Mutations in a nanobody designed against an archaeal prefoldin subunit

Target, prefoldin subunit beta from Euryarchaeota: MPENIQQELMQFQQLQSQYQIIVSQLQSLKLEINETEAALAELSKTENPVVYKSIGSILVKSEKADMLDDLNKKKESISIRITTIEKQEDRVKKKLEEMQKNLQKALGGQPASS

Starting nanobody: QVQLVESGGGLVQAGGSLRLSCAASRRTFIADIMAWFRQAPGKEREFVAKIEWDDGSTTYGDSVKGRFTISRDNAEYLVYLQMDSLKPEDTAVYYCAAAFWADDAESETEYLYWGQGTQVTVSS

In silico complex, binder last:
């Protein structure tokens, strides 16, 4: 293979690895926001102004109002991060598709070897 | 995992200069935006500069504009931050960051890859 094709193939393989990291991070954030939303839903059902926050193996007394505020801020932060990462996932996916098309065109001009 | 690694930090007198470098742990690393952030003790992380790969455009934070220059070396896949006319207020840990897209490139939440940082100390 010409050296410029070999370099582009190596960059393509590296970008595929970067894409998998992005997808994994996005999946983790989506799980975390789902858990945050579930906690908000359960917390909204209680009328007790005092709740307990689990920190490791201990429970810490907290005000319901403070917990609601913290969870809503967490939800908003995660939502913004998800939106940002989804745009980057889309851009990387488009880059991979363009690189694949270019590599197929370049390799299609060479004799079949496999 | 890909890691960004900063270098070139140190102690310098006010009015002096330093050049920071940022390299990826893998030479085939790709990003569309590279940026520098800094964090002084007790402060939030602050945007310093960014460079966009496709058109080479640069943006600077107001506190460093005219004194700092972000650049890249295409052959070595490196990003630099040339810091001139340094002030004690520039004392901070400087971080390299990378992303594929940013609606607000000055927001740290837009960046996917981060270095561990390099200390810059400017003595008066």
């Amino acid at each position: 293979m010409p050296e410029n094709i070999q370099q582009e193939l190596m960059q393509f393989q590296q970008l595929q690895s970067q894409y998998q990291i992005i997808v994994s991070q996005l999946q983790s954030l989506k799980l975390e926001i789902n858990e945050t939303e579930a906690a908000l839903a359960e917390l909204s059902k209680t009328e007790n102004p005092v709740v307990y926050k689990s920190i490791g193996s201990i429970l810490v007394k907290s005000e319901k109002a403070d917990m609601l505020d913290d969870l809503n801020k967490k939800k908003e932060s995660i939502s913004i991060r998800i939106t940002t990462i989804e745009k980057q996932e889309d851009r990387v996916k488009k880059k991979l598709e363009e690189m694949q098309k270019n590599l197929q065109k370049a390799l299609g001009g060479q004799p079949a070897s496999s | 995992q890909v890691q960004l690694v900063e270098s070139g930090g140190g102690l310098v007198q006010a009015g002096g200069s330093l050049r920071l470098s940022c390299a990826a742990s893998r030479r085939t690393f790709i990003a569309d935006i590279m940026a520098w952030f800094r964090q002084a003790p007790g402060k939030e992380r602050e945007f310093v500069a960014k460079i966009e790969w496709d058109d080479g455009s640069t943006t600077y934070g107001d506190s460093v504009k005219g004194r700092f220059t972000i650049s890249r070396d295409n052959a070595e896949y490196l990003v630099y931050l040339q810091m001139d006319s340094l002030k004690p207020e520039d004392t901070a840990v400087y971080y390299c960051a990378a992303a594929f897209w940013a609606d607000d490139a000055e927001s740290e939440t837009e960046y996917l890859y981060w270095g561990q940082g390099t200390q810059v100390t400017v003595s008066s």

The site lay on two helical stretches of the target, around Q11 to Q25 and I80 to K95. It combined hydrophobic residues and glutamines with the basic K87, R91 and K95, and the nanobody met it through its CDR1 and CDR3 loops. Numbering is sequential along each chain, not by an antibody scheme. All structures and binding changes were computed, and none was confirmed by measurement. Mutations always refer to the nanobody.

The first variant was I30Q+D32E+A99L. In CDR1, I30 packed against target Q11 and L15 and D32 formed salt bridges with R91 and K95, while A99 in CDR3 grazed Q88. The variant was predicted to bind far less strongly than the starting design. No reliable pose emerged, and the three mutations could not be judged separately.

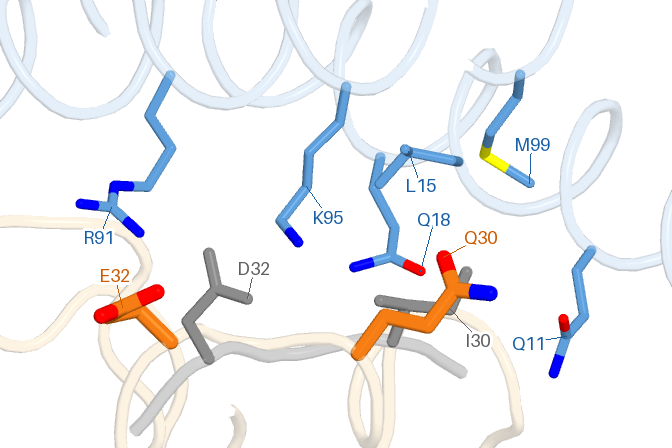
I30Q+D32E overlaid on the earlier pose near target L15, R91 and K95, with old side chains gray, new ones orange and target residues blue. Dashes in these pictures mark polar contacts in a single prediction; the text goes by what most predictions agree on, which may be fewer bonds.

W101G removed a CDR3 side chain that lay against target K87, Q88 and R91. In predicted binding, the advantage went to the variant by a large margin, and it became the best design so far. G101 kept the backbone hydrogen bond to Q88. Nanobody D103 gained a salt bridge to R91 and E110 one to K87, although D32 lost its own to R91. Removing the ring probably let these acidic CDR3 residues reach the basic patch.

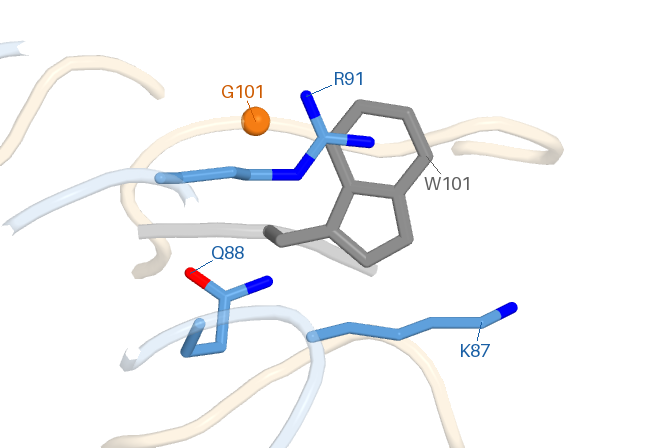
W101G beside target K87, Q88 and R91.

D54K reversed the charge of a CDR2 residue with no steady target contact. According to the prediction, the variant bound about as well as the best design so far, and it was not kept. K54 also stayed clear of the target, which likely made its charge unimportant.

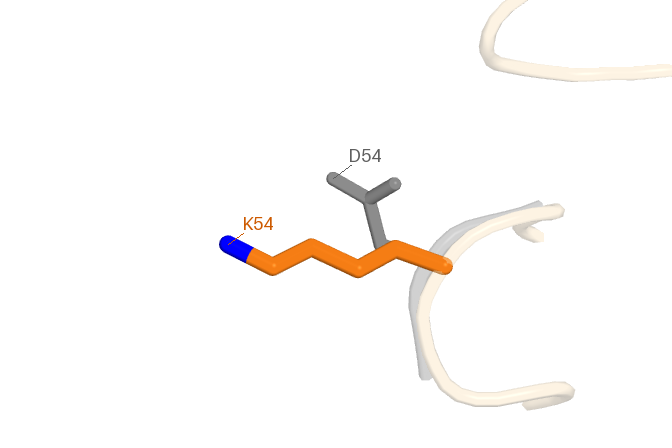
D54K, with no target residue close enough to draw.

A31V+I33A+D103G changed two CDR1 residues without steady target contacts, along with D103, which paired with target K87 and R91. These mutations left predicted affinity far lower, with no dependable pose. Losing the D103 charge was a plausible cause, though I33A might also have unsettled CDR1.

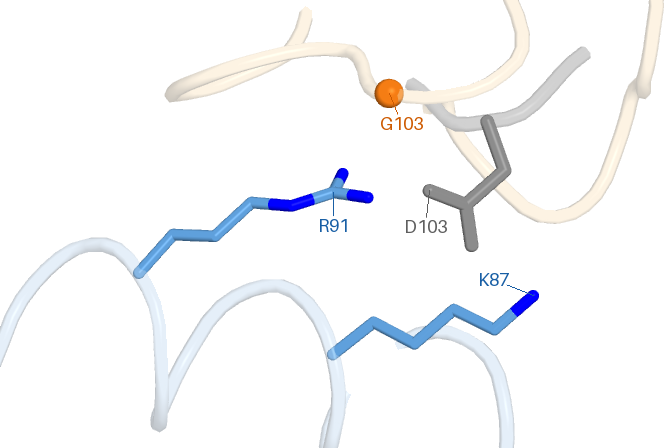
D103G beside target K87 and R91.

A102P altered a CDR3 residue that only brushed target R91. The variant was modelled as a worse binder than the best design so far. P102 packed against R91, but nanobody G101 lost its hydrogen bond to Q88, D103 its salt bridge to K87, and T109 its contact with I80. The rigid proline may have reshaped the loop.

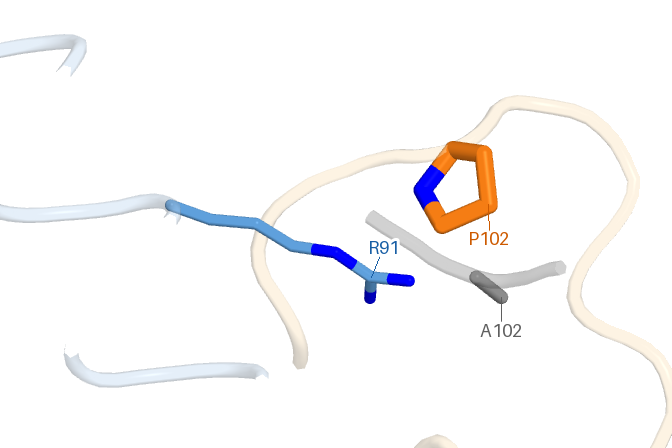
A102P beside target R91.

In F100S+E110Q+L112F, all three positions touched the target: F100 rested on L15, R91 and V92, E110 paired with K87, and L112 sat against I22, I85 and Q88. The variant seemed, by prediction, to bind far less strongly than the best design so far. It could not be placed with confidence. Loss of the ring, loss of the charge or crowding at position 112 could each have contributed.

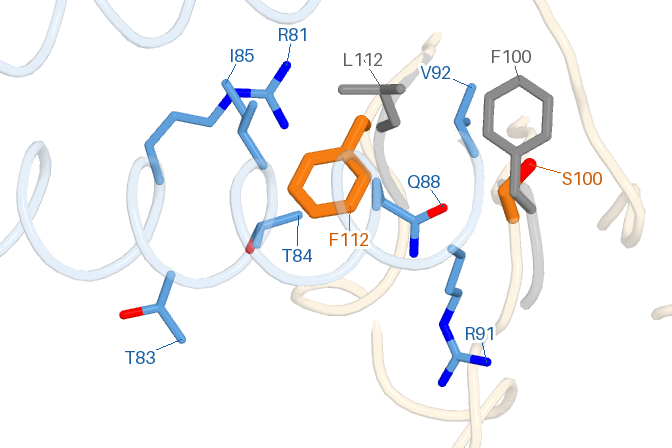
L112F+F100S overlaid on the earlier pose near target I85, Q88, R91 and V92.

I30S+A102P+E110W replaced I30, which lay on target Q11, Q14 and L15, together with A102 near R91 and E110, the partner of K87. The computed comparison favored the best design so far. S30 retained only its backbone hydrogen bond to Q18, and W110 traded the salt bridge for packing on T84, K87 and Q88. Since A102P was unfavorable alone, the effects of the other two remained unclear.

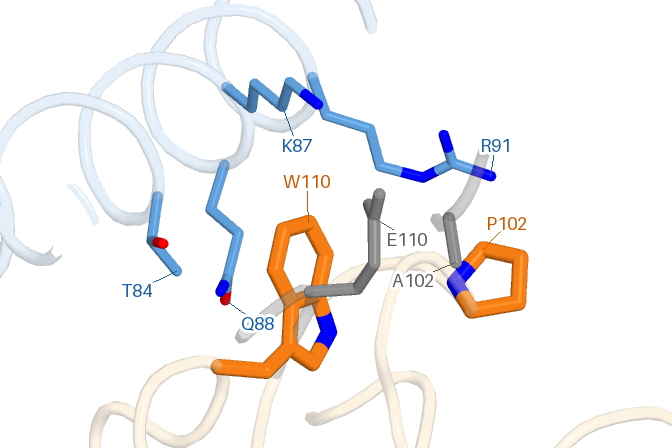
E110W+A102P beside target T84, K87, Q88 and R91.

T109S took a methyl group from a CDR3 residue that packed on target I80 and hydrogen-bonded through its backbone to T84. According to the prediction, the variant bound worse than the best design so far. S109 kept the hydrogen bond but lost I80, suggesting that this small hydrophobic contact mattered.

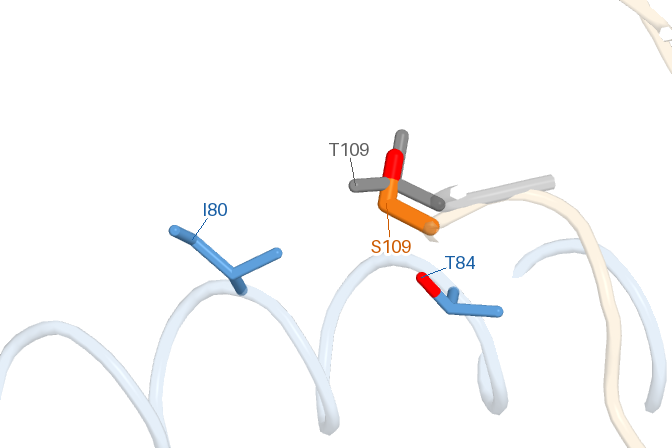
T109S beside target I80 and T84.

F100M+G101L+E110Q changed the ring resting on target L15, R91 and V92, the glycine bonded to Q88, and the glutamate paired with K87. The combination left expected affinity far lower and gave no trustworthy pose. Renewed bulk at position 101 may have interfered, but so might either accompanying mutation.

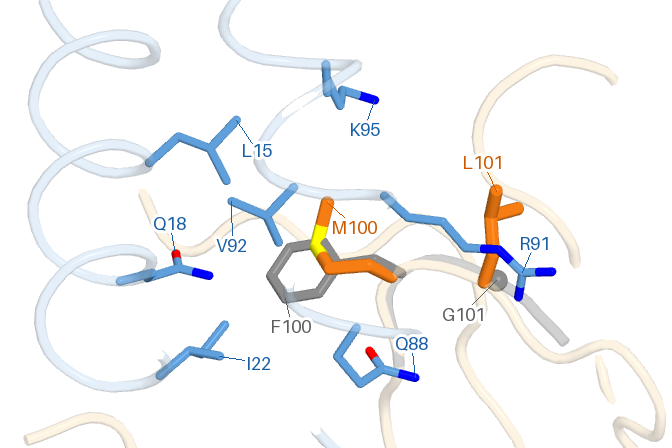
F100M+G101L near target L15, Q88, R91 and V92.

In T28I+I33A+T109G, T28 had packed on target Q14, I33 had no steady contact, and T109 had touched I80 and T84. The variant was predicted to be a far worse binder than the best design so far. I28 only skimmed Q14, A33 made no lasting contact, and G109 kept just the backbone bond to T84. Losing I80 echoed T109S, though the larger decline could not be assigned to one mutation.

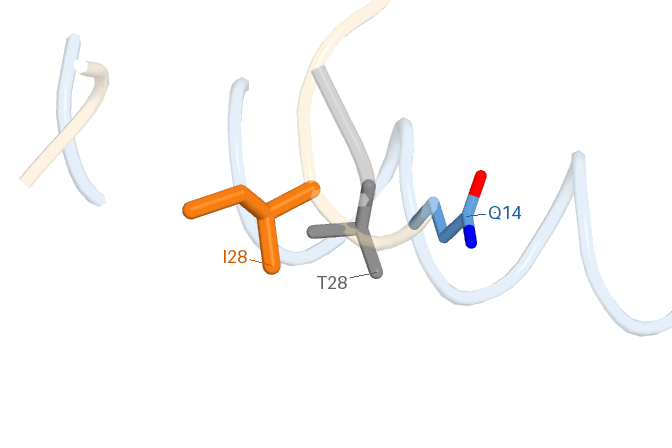
T28I beside target Q14.

Y113W replaced a CDR3 tyrosine that hydrogen-bonded to target Q18. In the model, the variant seemed to bind less strongly than the best design so far. W113 packed on Q18 and I22 without that bond, while nanobody I30 lost its contacts with Q14, L15 and Q18. The larger ring may have displaced CDR1.

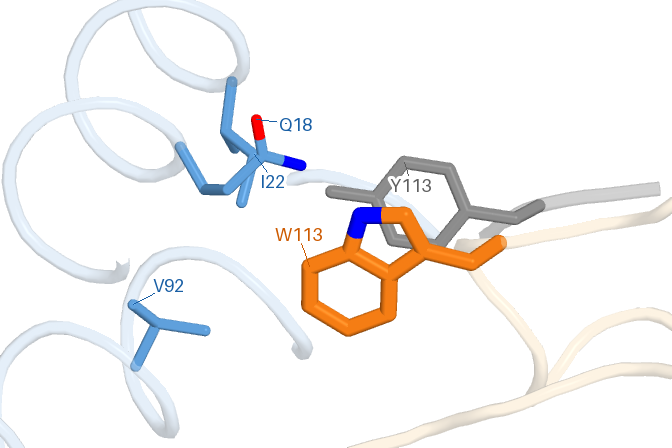
Y113W near target Q18, I22 and V92.

R26T+A31V+D54K involved peripheral positions: R26 in CDR1 grazed target I21, and the other two had no steady contact. Predicted binding favored the variant, which became the best design so far with all three mutations added to W101G. None of the new residues contacted the target steadily, so contacts did not explain the gain. D54K had made little difference alone, and neither CDR1 mutation was tested singly.

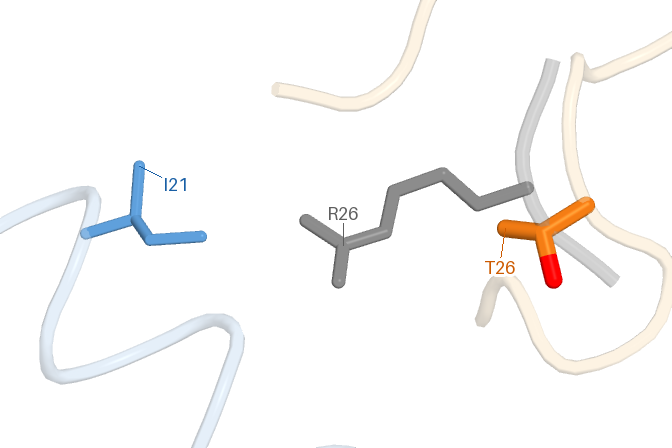
R26T near target I21.

G101D added an acidic side chain where glycine had only a backbone hydrogen bond to target Q88. According to the prediction, the variant bound far worse than the best design so far. D101 kept that bond and packed on R91 without forming a salt bridge, and nanobody L112 lost its backbone bond to R81. Even a charge suited to the basic patch apparently could not replace the small size or flexibility of glycine.

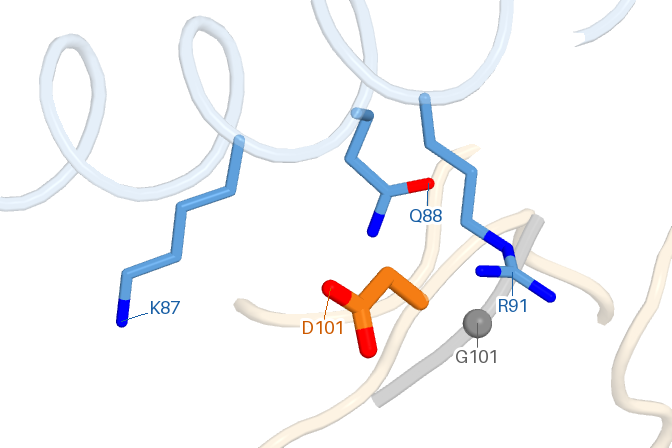
G101D beside target K87, Q88 and R91.

G101W returned the original tryptophan to the same position beside target Q88. It left computed affinity far lower. The ring again lay on K87 and R91, while nanobody D103 lost its salt bridge to R91 and T109 its packing on I80. This supported the inference that a side chain here hindered the rest of the loop.

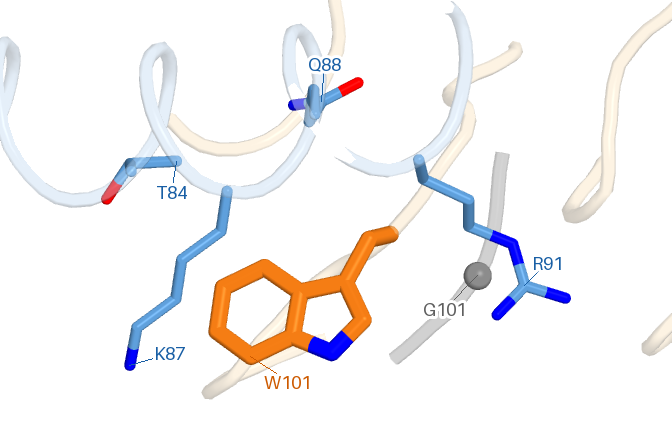
G101W beside target T84, K87, Q88 and R91.

D32Q neutralized the CDR1 residue that formed a salt bridge with target K95. The variant was modelled as a far worse binder than the best design so far. Q32 made no steady contact, and nanobody I30, D103 and T109 lost L15, K87 and I80, respectively. The charge pair probably helped to position both loops.

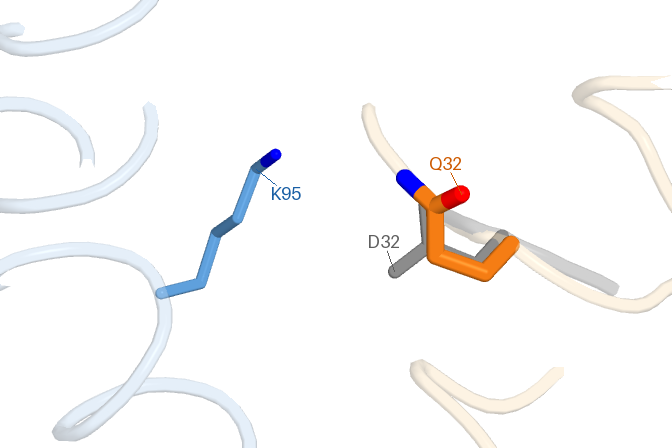
D32Q beside target K95.

E110L replaced the glutamate that paired with target K87 and hydrogen-bonded through its backbone to Q88. The variant was expected to bind far less strongly than the best design so far. L110 made only glancing contact with T84 and Q88, and nanobody D103 lost its salt bridges too. E110 likely supported the surrounding polar network. Tryptophan, which had kept the backbone bond and packed more fully here, had accompanied a smaller decline.

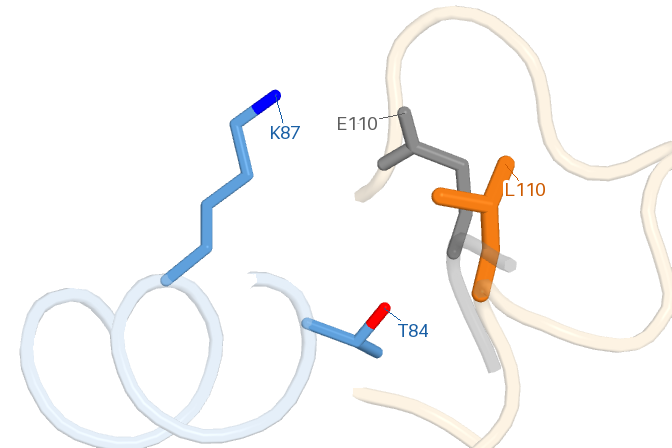
E110L beside target T84 and K87.

L112I changed the branching of a side chain that packed on target I22, I85 and Q88. The predicted comparison with the best design so far was about a tie, and the mutation was not kept. I112 preserved that packing and the backbone bond to R81, suggesting room for either aliphatic shape.

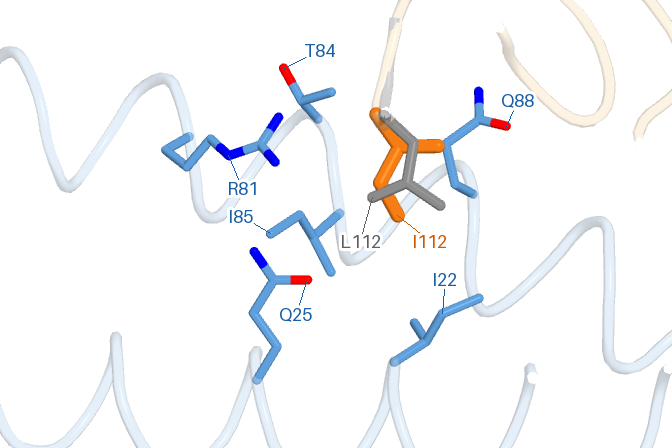
L112I beside target I22, R81, I85 and Q88.

A99S+G101N+L112N introduced polar side chains at A99, which brushed target Q88, at G101, which bonded to it, and at L112, which lay on I22 and I85. According to the prediction, the variant bound far worse than the best design so far, and no convincing pose was found. A side chain at 101 and an amide on a hydrophobic patch were both plausible causes.

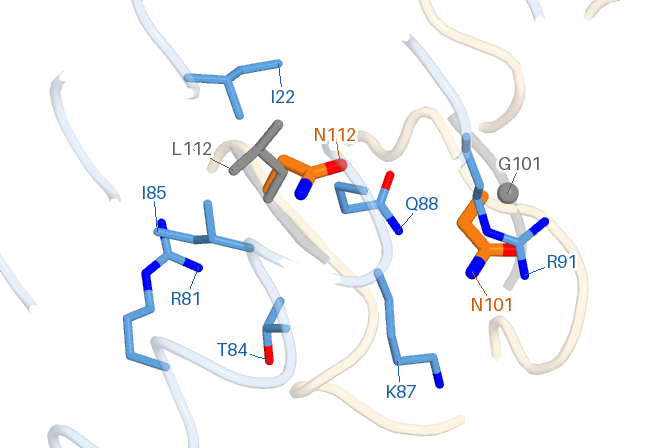
L112N+G101N overlaid on the earlier pose near target I22, I85, Q88 and R91.

The best design overall was R26T+A31V+D54K+W101G. It was predicted to bind far better than the starting nanobody, with moderate confidence in its modelled interface.

Final nanobody: QVQLVESGGGLVQAGGSLRLSCAASTRTFIVDIMAWFRQAPGKEREFVAKIEWKDGSTTYGDSVKGRFTISRDNAEYLVYLQMDSLKPEDTAVYYCAAAFGADDAESETEYLYWGQGTQVTVSS

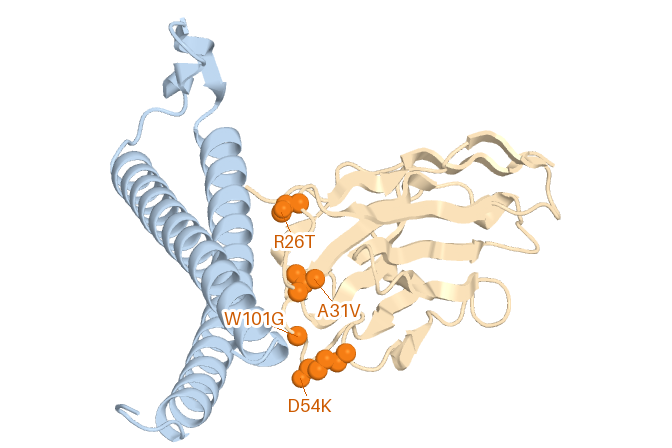
The final complex, with the target pale blue, the nanobody pale orange and side chains differing from the start as orange spheres.

Overall, the predictions favored acidic nanobody residues facing the target's basic patch: D32 at K95, E110 at K87, and D103 at K87 and R91, although D103 was never changed alone. They favored glycine at 101, bonded through its backbone to target Q88, threonine at 109 against I80, tyrosine at 113 near Q18, and leucine or isoleucine at 112 against I22 and I85. Nanobody I30 and F100 supplied hydrophobic packing around target L15 and V92, but were changed only in combinations. The predictions disfavored neutralizing the acidic contacts, adding a side chain at 101, placing proline at 102, trimming T109 or enlarging Y113 to tryptophan.